# Designing a minibinder for DnaJ homolog subfamily C member 24-like

The target is DnaJ homolog subfamily C member 24-like, from Hymenoptera.

Target sequence: MSEESFTNYYEILGCDRDSTYEDLKQAYHELVLRYHPDKISATGSSDANKFRKIDEAWKILRDPCLRRQYDVEFKQAELEADCELVYAKLKPEELETTGENNAMSYPCRCGSSYSVNIEDLREKNNVLHIYCEECTFMIIVET

Starting minibinder: SYYYELSREIKRFVLENVNRDKEATIEMLRYAREVILMLNSKTARLKAEKLEEIERNYDSLSPERRLERSRIILDDMEELYRKLNN

Predicted complex (target, then binder):
């Protein structure tokens, strides 16, 4: 089944996990000057989404308690990524039809296959992590 | 490198013994599960489940299937620790 990806607030601010509060604050202010809503009228909703993500990241990372909780989740997400064995990264058109209307497939290195729910493929700009039923390798499908 | 070498030793032992010594094989599969579960990750739990599945189905699996299943999951375990060794 697909999984929602972890949001990297440090990456959004252009910082790393070792950044000090002052580093994060400076990065936040620089991004606000660039993407603040008062400057969005000519560029549209794309920059509004960027500002919202920047503001969300700052609200979490500025607070020592929230940052500590987030860092635990970040470390777990890093562990999960480090432990993932990826067989292939695919676009939906690389998947095979199964003769069933609800699923697509892709052959696995172990001789079994991956099954991808067609409804999960309909959401654009999404990343799906699909596990093999027989081994522990996965594929990544980018919609 | 300790866990990478350990995973290789576990694989060698199981593949040599899966069709020769049931009790020793099961004991080593259980140990492998203990080792992999130390990672506390989704993929580690998947590997632990596959190892347990071999134990649970030991007698119902043909000798060829025991070897095939064991090789698949222990290769995955070795690859995981090789990746983590970097």
């Amino acid at each position: 089944m697909s999984e929602e990806s972890f949001t990297n607030y440090y990456e959004i601010l252009g910082c790393d996990r070792d950044s000090t509060y002052e580093d994060l604050k400076q990065a936040y202010h620089e991004l606000v000057l660039r993407y603040h809503p008062d400057k969005i009228s000519a560029t549209g909703s794309s920059d509004a989404n960027k500002f919202r993500k920047i503001d969300e990241a700052w609200k979490i990372l500025r607070d020592p308690c929230l940052r500590r909780q987030y860092d635990v989740e970040f470390k777990q997400a890093e562990l999960e990524a480090d432990c993932e064995l990826v067989y292939a990264k695919l676009k939906p058109e690389e998947l095979e039809t199964t003769g069933e209307n609800n699923a697509m497939s892709y052959p696995c290195r172990c001789g079994s296959s991956y099954s991808v729910n067609i409804e999960d493929l309909r959401e654009k700009n999404n990343v799906l992590h699909i596990y093999c039923e027989e081994c522990t390798f996965m594929i990544i499908v980018e919609t | 490198s300790y866990y990478y070498e350990l995973s290789r030793e576990i694989k060698r032992f199981v593949l040599e013994n899966v069709n020769r010594d049931k009790e020793a094989t099961i004991e080593m599969l259980r140990y492998a599960r203990e080792v992999i579960l130390m990672l506390n990750s989704k993929t580690a739990r998947l590997k632990a489940e596959k190892l347990e599945e071999i134990e649970r189905n030991y007698d119902s699996l043909s000798p060829e299937r025991r070897l095939e299943r064991s090789r698949i999951i222990l290769d995955d375990m070795e690859e995981l620790y090789r990746k983590l060794n970097n």

All structures and outcomes here are computed predictions, and none comes from an experiment.

## I36V

What does I36V do in the binder's second helix? The design ranks higher than the starting sequence and becomes the baseline, the best so far, on which further replacements are made. Neither side chain makes steady contact with the target, so any benefit is probably indirect. Binder R69 gains packing and a backbone hydrogen bond with target E134, while binder K50 stops packing there.

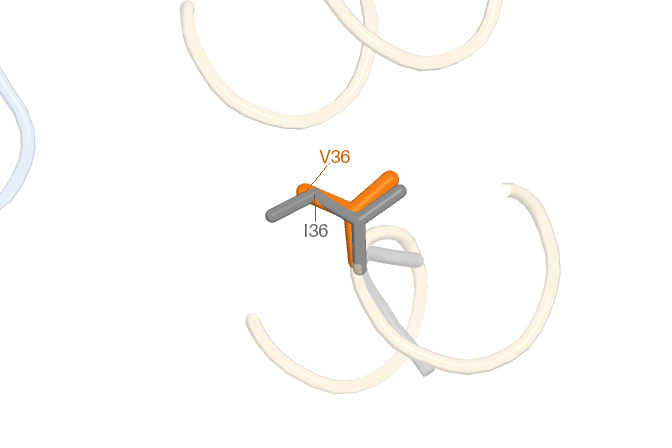
I36V, with no target residue near enough to draw; close-ups show old side chains in gray, new ones in orange and target residues in blue. In every panel, a dashed line is a polar contact in that particular model; the text follows the consensus of the predictions, so the two can differ.

## L39A, S41K, I72K and D76E

How do L39A, S41K, I72K and D76E fare together? They rank far lower, with no reliable placement on the target. In the baseline, binder S41 rests against target L79 and C83, and binder I72 against target C135. Binder D76, in the fourth helix, forms a salt bridge with target R109 and hydrogen bonds to target T136. Added charge or length could disturb these fits, but no one replacement can be blamed.

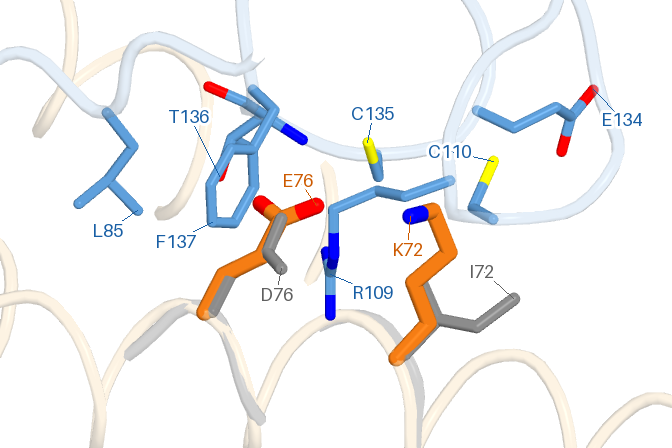
D76E and I72K laid onto the baseline's pose, near target R109, C135 and T136.

## L80F

What happens with L80F in the fourth helix? This replacement is expected to reduce affinity sharply, and the binding arrangement becomes uncertain. Binder L80 packs against target C83, where a rigid aromatic ring may be too bulky.

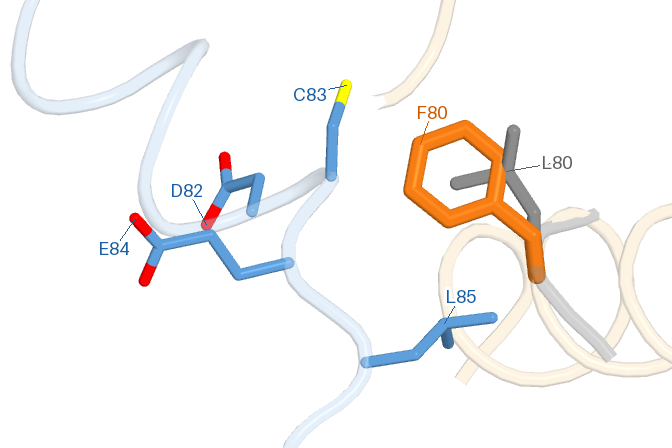
L80F laid onto the baseline's pose, beside target C83 and L85.

## T43Q and R82E

Where do T43Q and R82E leave the design? It ranks lower. In the third helix, binder T43 hydrogen bonds to the backbone of target C83, whereas the longer glutamine reaches the backbones of target L85 and T136. Binder position 82 has no steady contact either way. Meanwhile, the hydrogen bonds from binder N40 to target Q76 and from binder R69 to target E134 disappear, which may outweigh the gains.

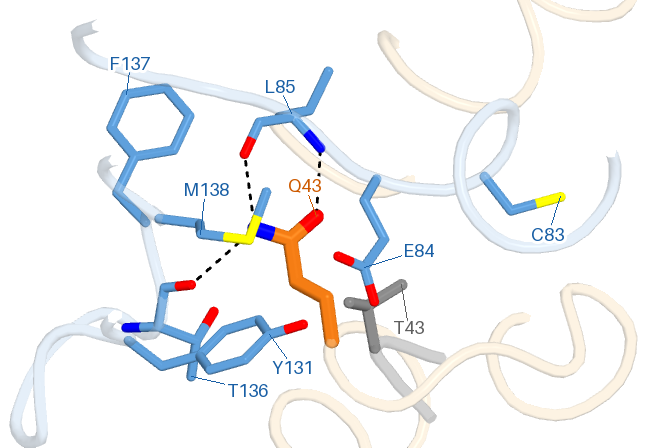
T43Q among target C83, E84, L85, Y131 and T136.

## K50N

What follows from K50N in the third helix? The ranking falls steeply, and no dependable complex is predicted. Binder K50 donates a hydrogen bond to the backbone of target E133. Asparagine is probably too short to do the same, and it also lacks a positive charge to complement this acidic loop.

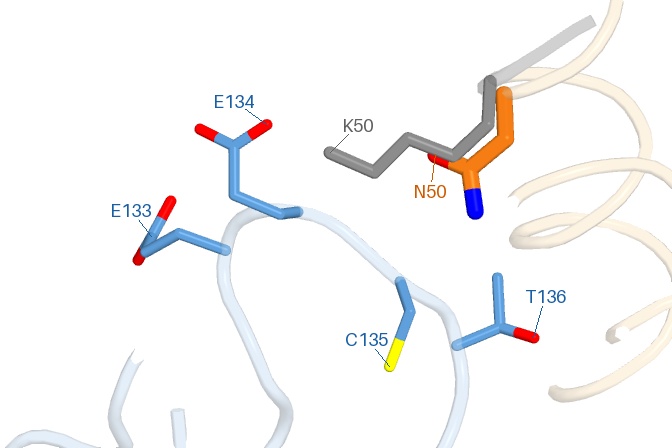
K50N laid onto the baseline's pose, near target E133 and E134.

## N40G and K47I

What is the effect of N40G with K47I? The pair is expected to enhance affinity, and both enter the baseline. In the loop before the third helix, binder G40 keeps the hydrogen bond to target Q76, which needs only the binder's backbone. Binder I47 gives up lysine's hydrogen bond to target T136 but still packs against it. Binder T43 also shifts its packing from target E84 and Y131 to target C83 and L85.

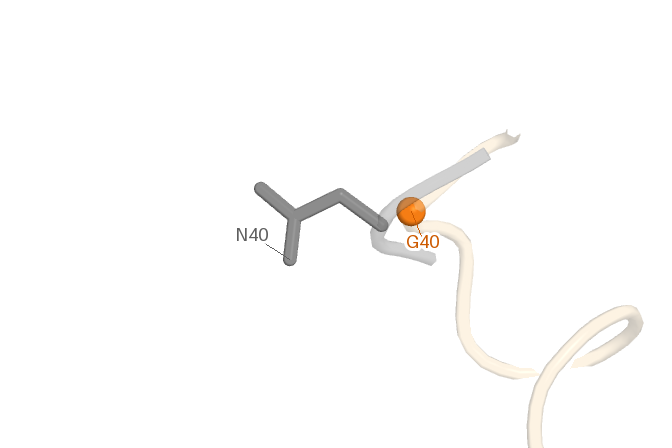
N40G, with no target residue close enough to draw.

## S62P and E68R

How does the binder respond to S62P and E68R? This design ranks lower. Binder R68, in the fourth helix, makes a new hydrogen bond to the backbone of target C110, but neighboring R69 loses its own to target E134. Binder position 62 has no steady target contact, so any cost of proline may come from stiffening its loop.

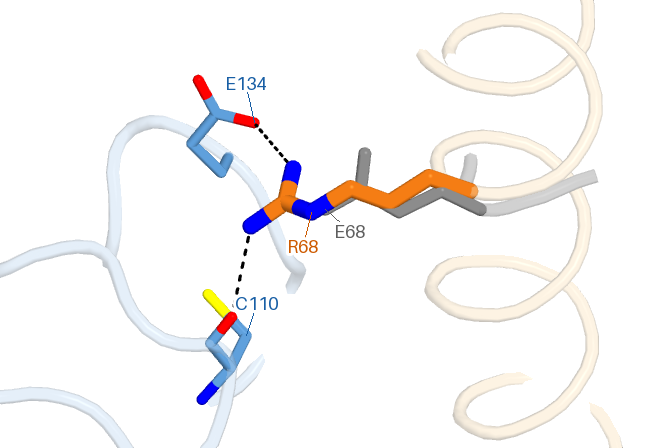
E68R beside target C110 and E134.

## G40N

What does restoring asparagine through G40N do? It is expected to reduce affinity. Binder N40 only grazes target Q76 and E80, without glycine's backbone hydrogen bond, and binder S41 stops packing on target L79. With I47 present, this isolates a preference for glycine, perhaps because its flexibility lets the loop settle against the target helix.

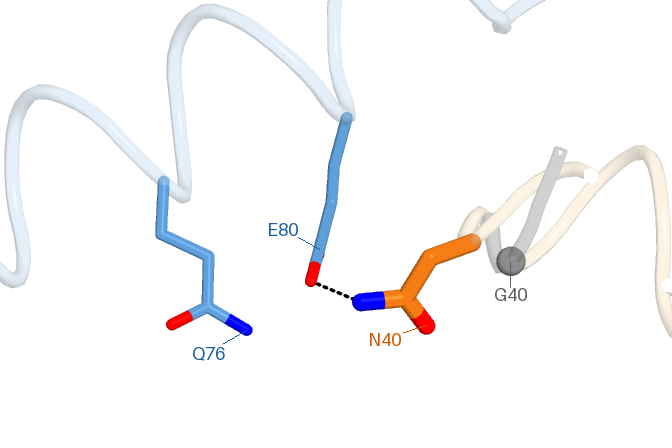
G40N near target Q76 and E80.

## S41P, K42D, D76W and L80V

What comes of combining S41P, K42D, D76W and L80V? The design ranks far lower and has no trustworthy docked position. Binder K42 normally pairs with target E3, which aspartate would tend to repel, and tryptophan cannot replace the salt bridge from binder D76 to target R109. The changes at binder 41 and 80, both against target C83, cannot be judged separately.

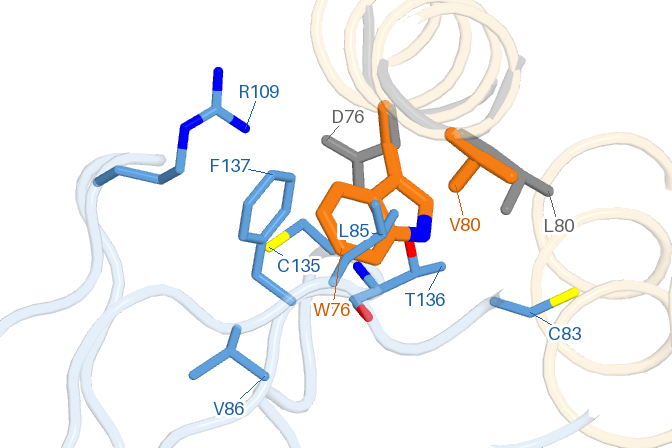
D76W and L80V laid onto the baseline's pose, near target C83, L85, R109 and T136.

## L39F, G40D, L46A and D76G

How do L39F, G40D, L46A and D76G affect the prediction? A large reduction in affinity is expected. Binder G76 has no side chain to bond with target R109 or T136, and binder A46 loses leucine's packing on target Y131. Binder D40 drops the hydrogen bond to target Q76, while F39 finds no steady partner. Several losses probably add up.

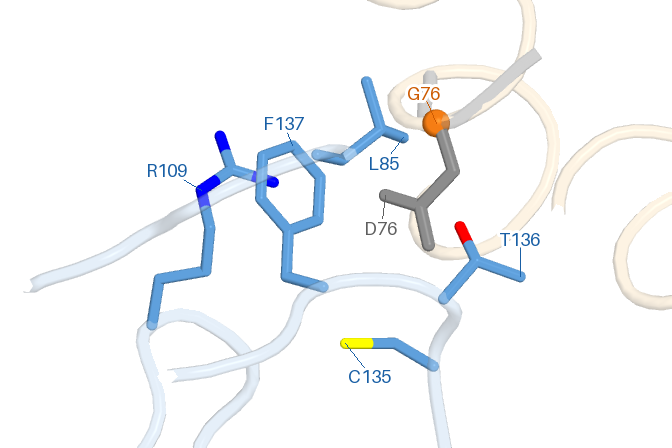
D76G near target L85, R109, T136 and F137.

## L80E

What does L80E bring? It ranks far lower, leaving the binder's placement unresolved. A carboxylate replaces the leucine that lies against target C83. Burying that charge beside the acidic target D82 and E84 would probably be costly.

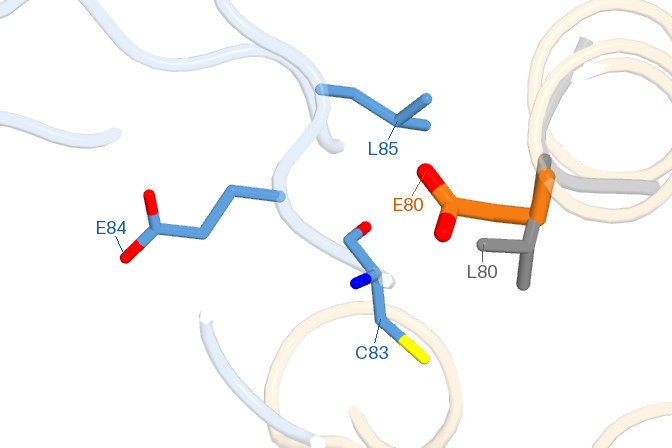
L80E laid onto the baseline's pose, beside target C83, E84 and L85.

## I47W, I72L, D76G and L80E

Where does the set I47W, I72L, D76G and L80E rank? It sits far below the baseline, without a convincing complex. L80E has this effect alone, and D76G again removes the side chain that bonds to target R109. Little can therefore be learned about binder 47, which lies against target T136, or binder 72, against target C110 and C135.

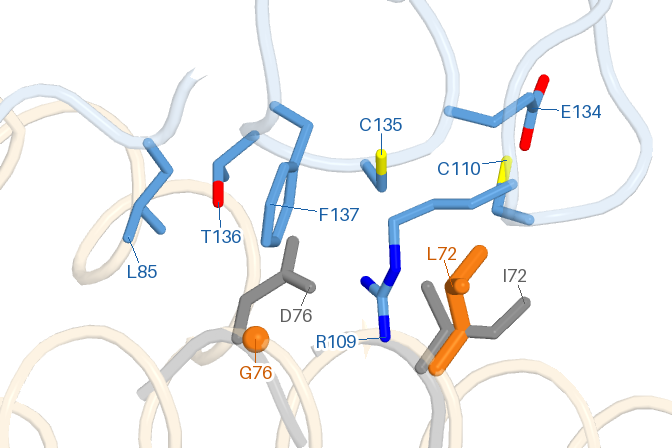
D76G and I72L laid onto the baseline's pose, near target R109, C110, C135 and T136.

## G40L, R69S, E79D and L84F

What results from G40L, R69S, E79D and L84F? Together they are expected to reduce affinity greatly. Binder D79 gains a salt bridge with target R109, but binder S69 loses arginine's salt bridge with target E134. Binder L40 lacks the hydrogen bond to target Q76, and binder F84 keeps target C83 while losing D82. One attractive new pairing does not appear to offset these losses.

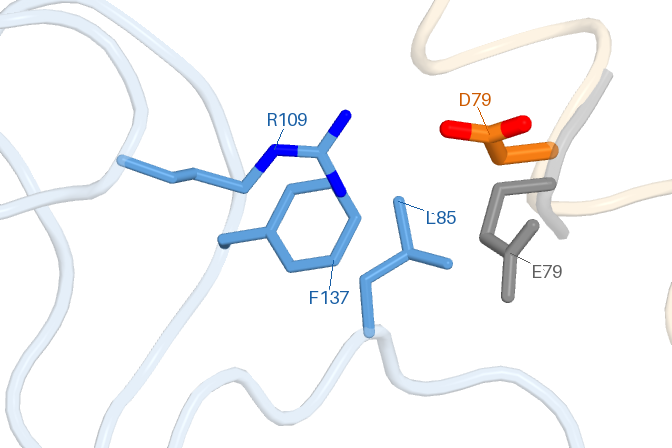
E79D near target L85, R109 and F137.

## R69H and I73F

How do R69H and I73F perform in the fourth helix? They rank much lower. Binder H69, shorter and mostly neutral, loses the bonds to target E134, while binder F73 adds packing on target T136. Farther away, binder G40, S41 and T43 lose contacts with the target helix, suggesting that the ring may shift the whole binder.

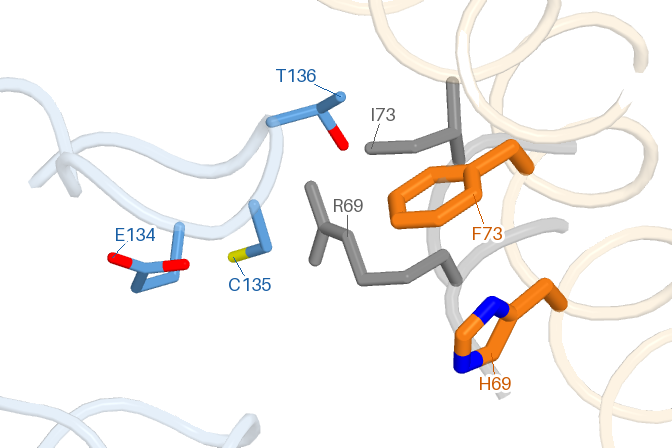
I73F and R69H beside target E134, C135 and T136.

## L39M, T43I, I73Y and L80V

What changes with L39M, T43I, I73Y and L80V? The ranking drops a long way. All four new side chains pack on the target, variously at C83, L85 and T136. However, binder I43 cannot make threonine's hydrogen bond, binder K42 and L46 stop packing on target Y131, and binder I47 leaves target T136. The new packing may come at the expense of the third helix's fit.

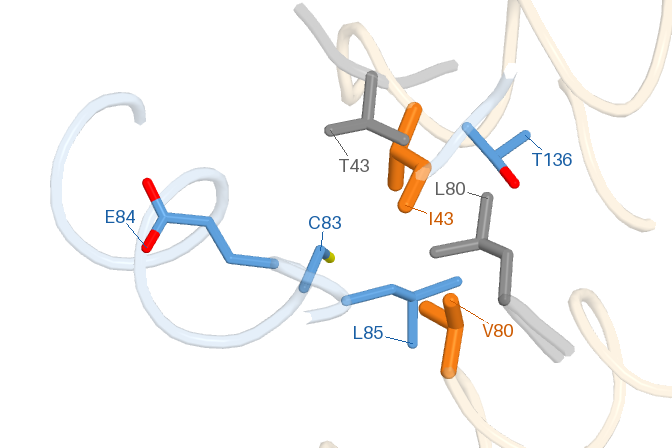
T43I and L80V near target C83, L85 and T136.

## R45K and K83P

What do R45K and K83P do? They are expected to reduce affinity severely, and the model cannot place the binder with confidence. Binder R45 has no steady target contact, whereas binder K83 hydrogen bonds to the backbones of target A81 and D82. Proline is the likelier cause, since it removes those bonds and tends to break helices.

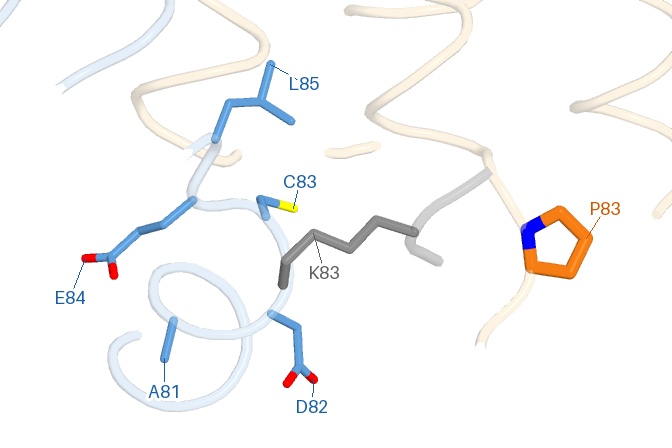
K83P laid onto the baseline's pose, near target A81, D82 and E84.

## E68R

How does E68R fare alone? It ranks about level with the baseline and is not adopted. Binder R68 gains a hydrogen bond to the backbone of target C110 as binder R69 loses its bonds to target E134, apparently an even trade. This points to S62P as the liability in the earlier pair.

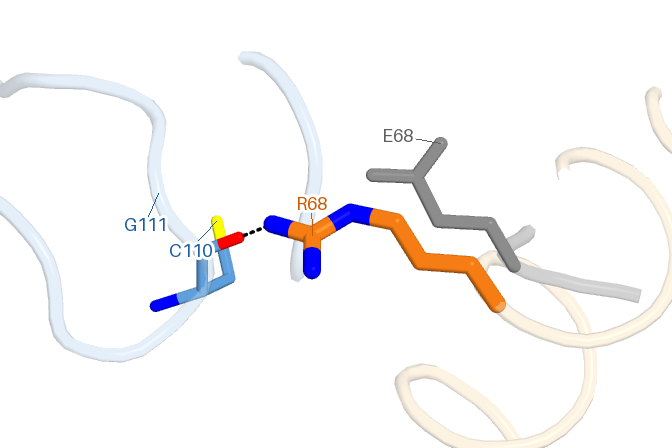
E68R beside target C110 and G111.

## R20Y, T43Q, E68R and L80V

What is the outcome of R20Y, T43Q, E68R and L80V? This design ranks higher, and all four join the baseline. Binder Q43 hydrogen bonds to the backbones of target L85 and T136, and to the T136 side chain. Binder V80 packs on both target C83 and L85. Binder R68 bonds to the backbone of target C110 and takes over the salt bridge to target E134 from binder R69. Binder Y20 makes no steady contact.

T43Q and L80V also occur in lower-ranking designs, and E68R alone is neutral, so the gain may depend on the combination.

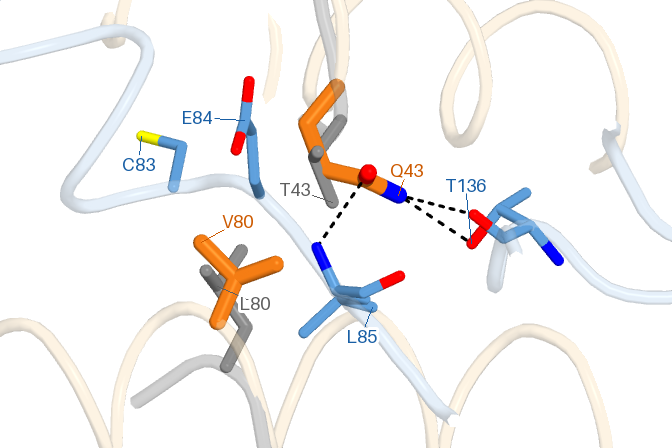
T43Q and L80V among target C83, E84, L85 and T136.

## L46Y and I73Y

What happens when L46Y accompanies I73Y? The pair is expected to reduce affinity. Binder Y46 packs on target Y131 and T136, just as leucine does. Binder Y73 adds a hydrogen bond to the backbone of target E134, but binder I72 loses its packing on target C110. Crowding by the rings is possible, though the contacts do not settle the cause.

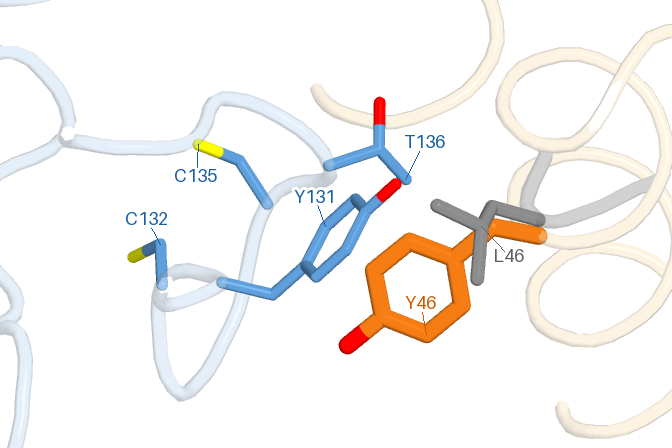
L46Y near target Y131, C135 and T136.

## What this target favors in a binder

The best design carries I36V, N40G, K47I, R20Y, T43Q, E68R and L80V. It ranks far above the starting sequence, and its interface is predicted with confidence.

Final sequence: SYYYELSREIKRFVLENVNYDKEATIEMLRYAREVVLMLGSKQARLIAEKLEEIERNYDSLSPERRLRRSRIILDDMEEVYRKLNN

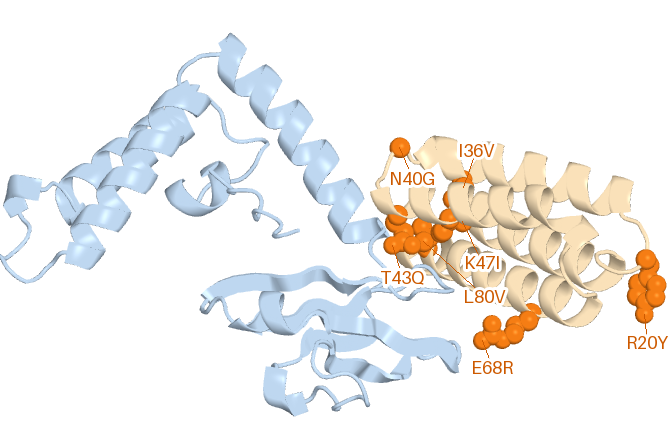
The final complex, with the target pale blue, the binder pale orange and side chains that differ from the start as orange spheres.

The predictions favor a flexible glycine at binder 40, with S41 packing on the target helix. Around target C83 and L85, they favor an aliphatic residue at binder 80 and a hydrogen-bonding one at 43, with valine and glutamine in the best combination. Binder L46, I47, I72 and L84 supply further nonpolar packing.

Charged side chains carry much of the rest. Binder K42 pairs with target E3, K50 reaches the backbone of target E133, and K83 reaches those of target D82 and E84. An arginine at binder 68 or 69 can pair with target E134. Binder D76 links target R109 and T136, and every design replacing it ranks far lower, although each has other changes too.

The clearest things to avoid in these predictions are phenylalanine or glutamate at binder 80 and asparagine at 50 or 40. Aromatic residues at binder 73 and prolines at 41, 62 or 83 also look unfavorable, but appear only in combinations. A new contact is worth judging together with the contacts it displaces.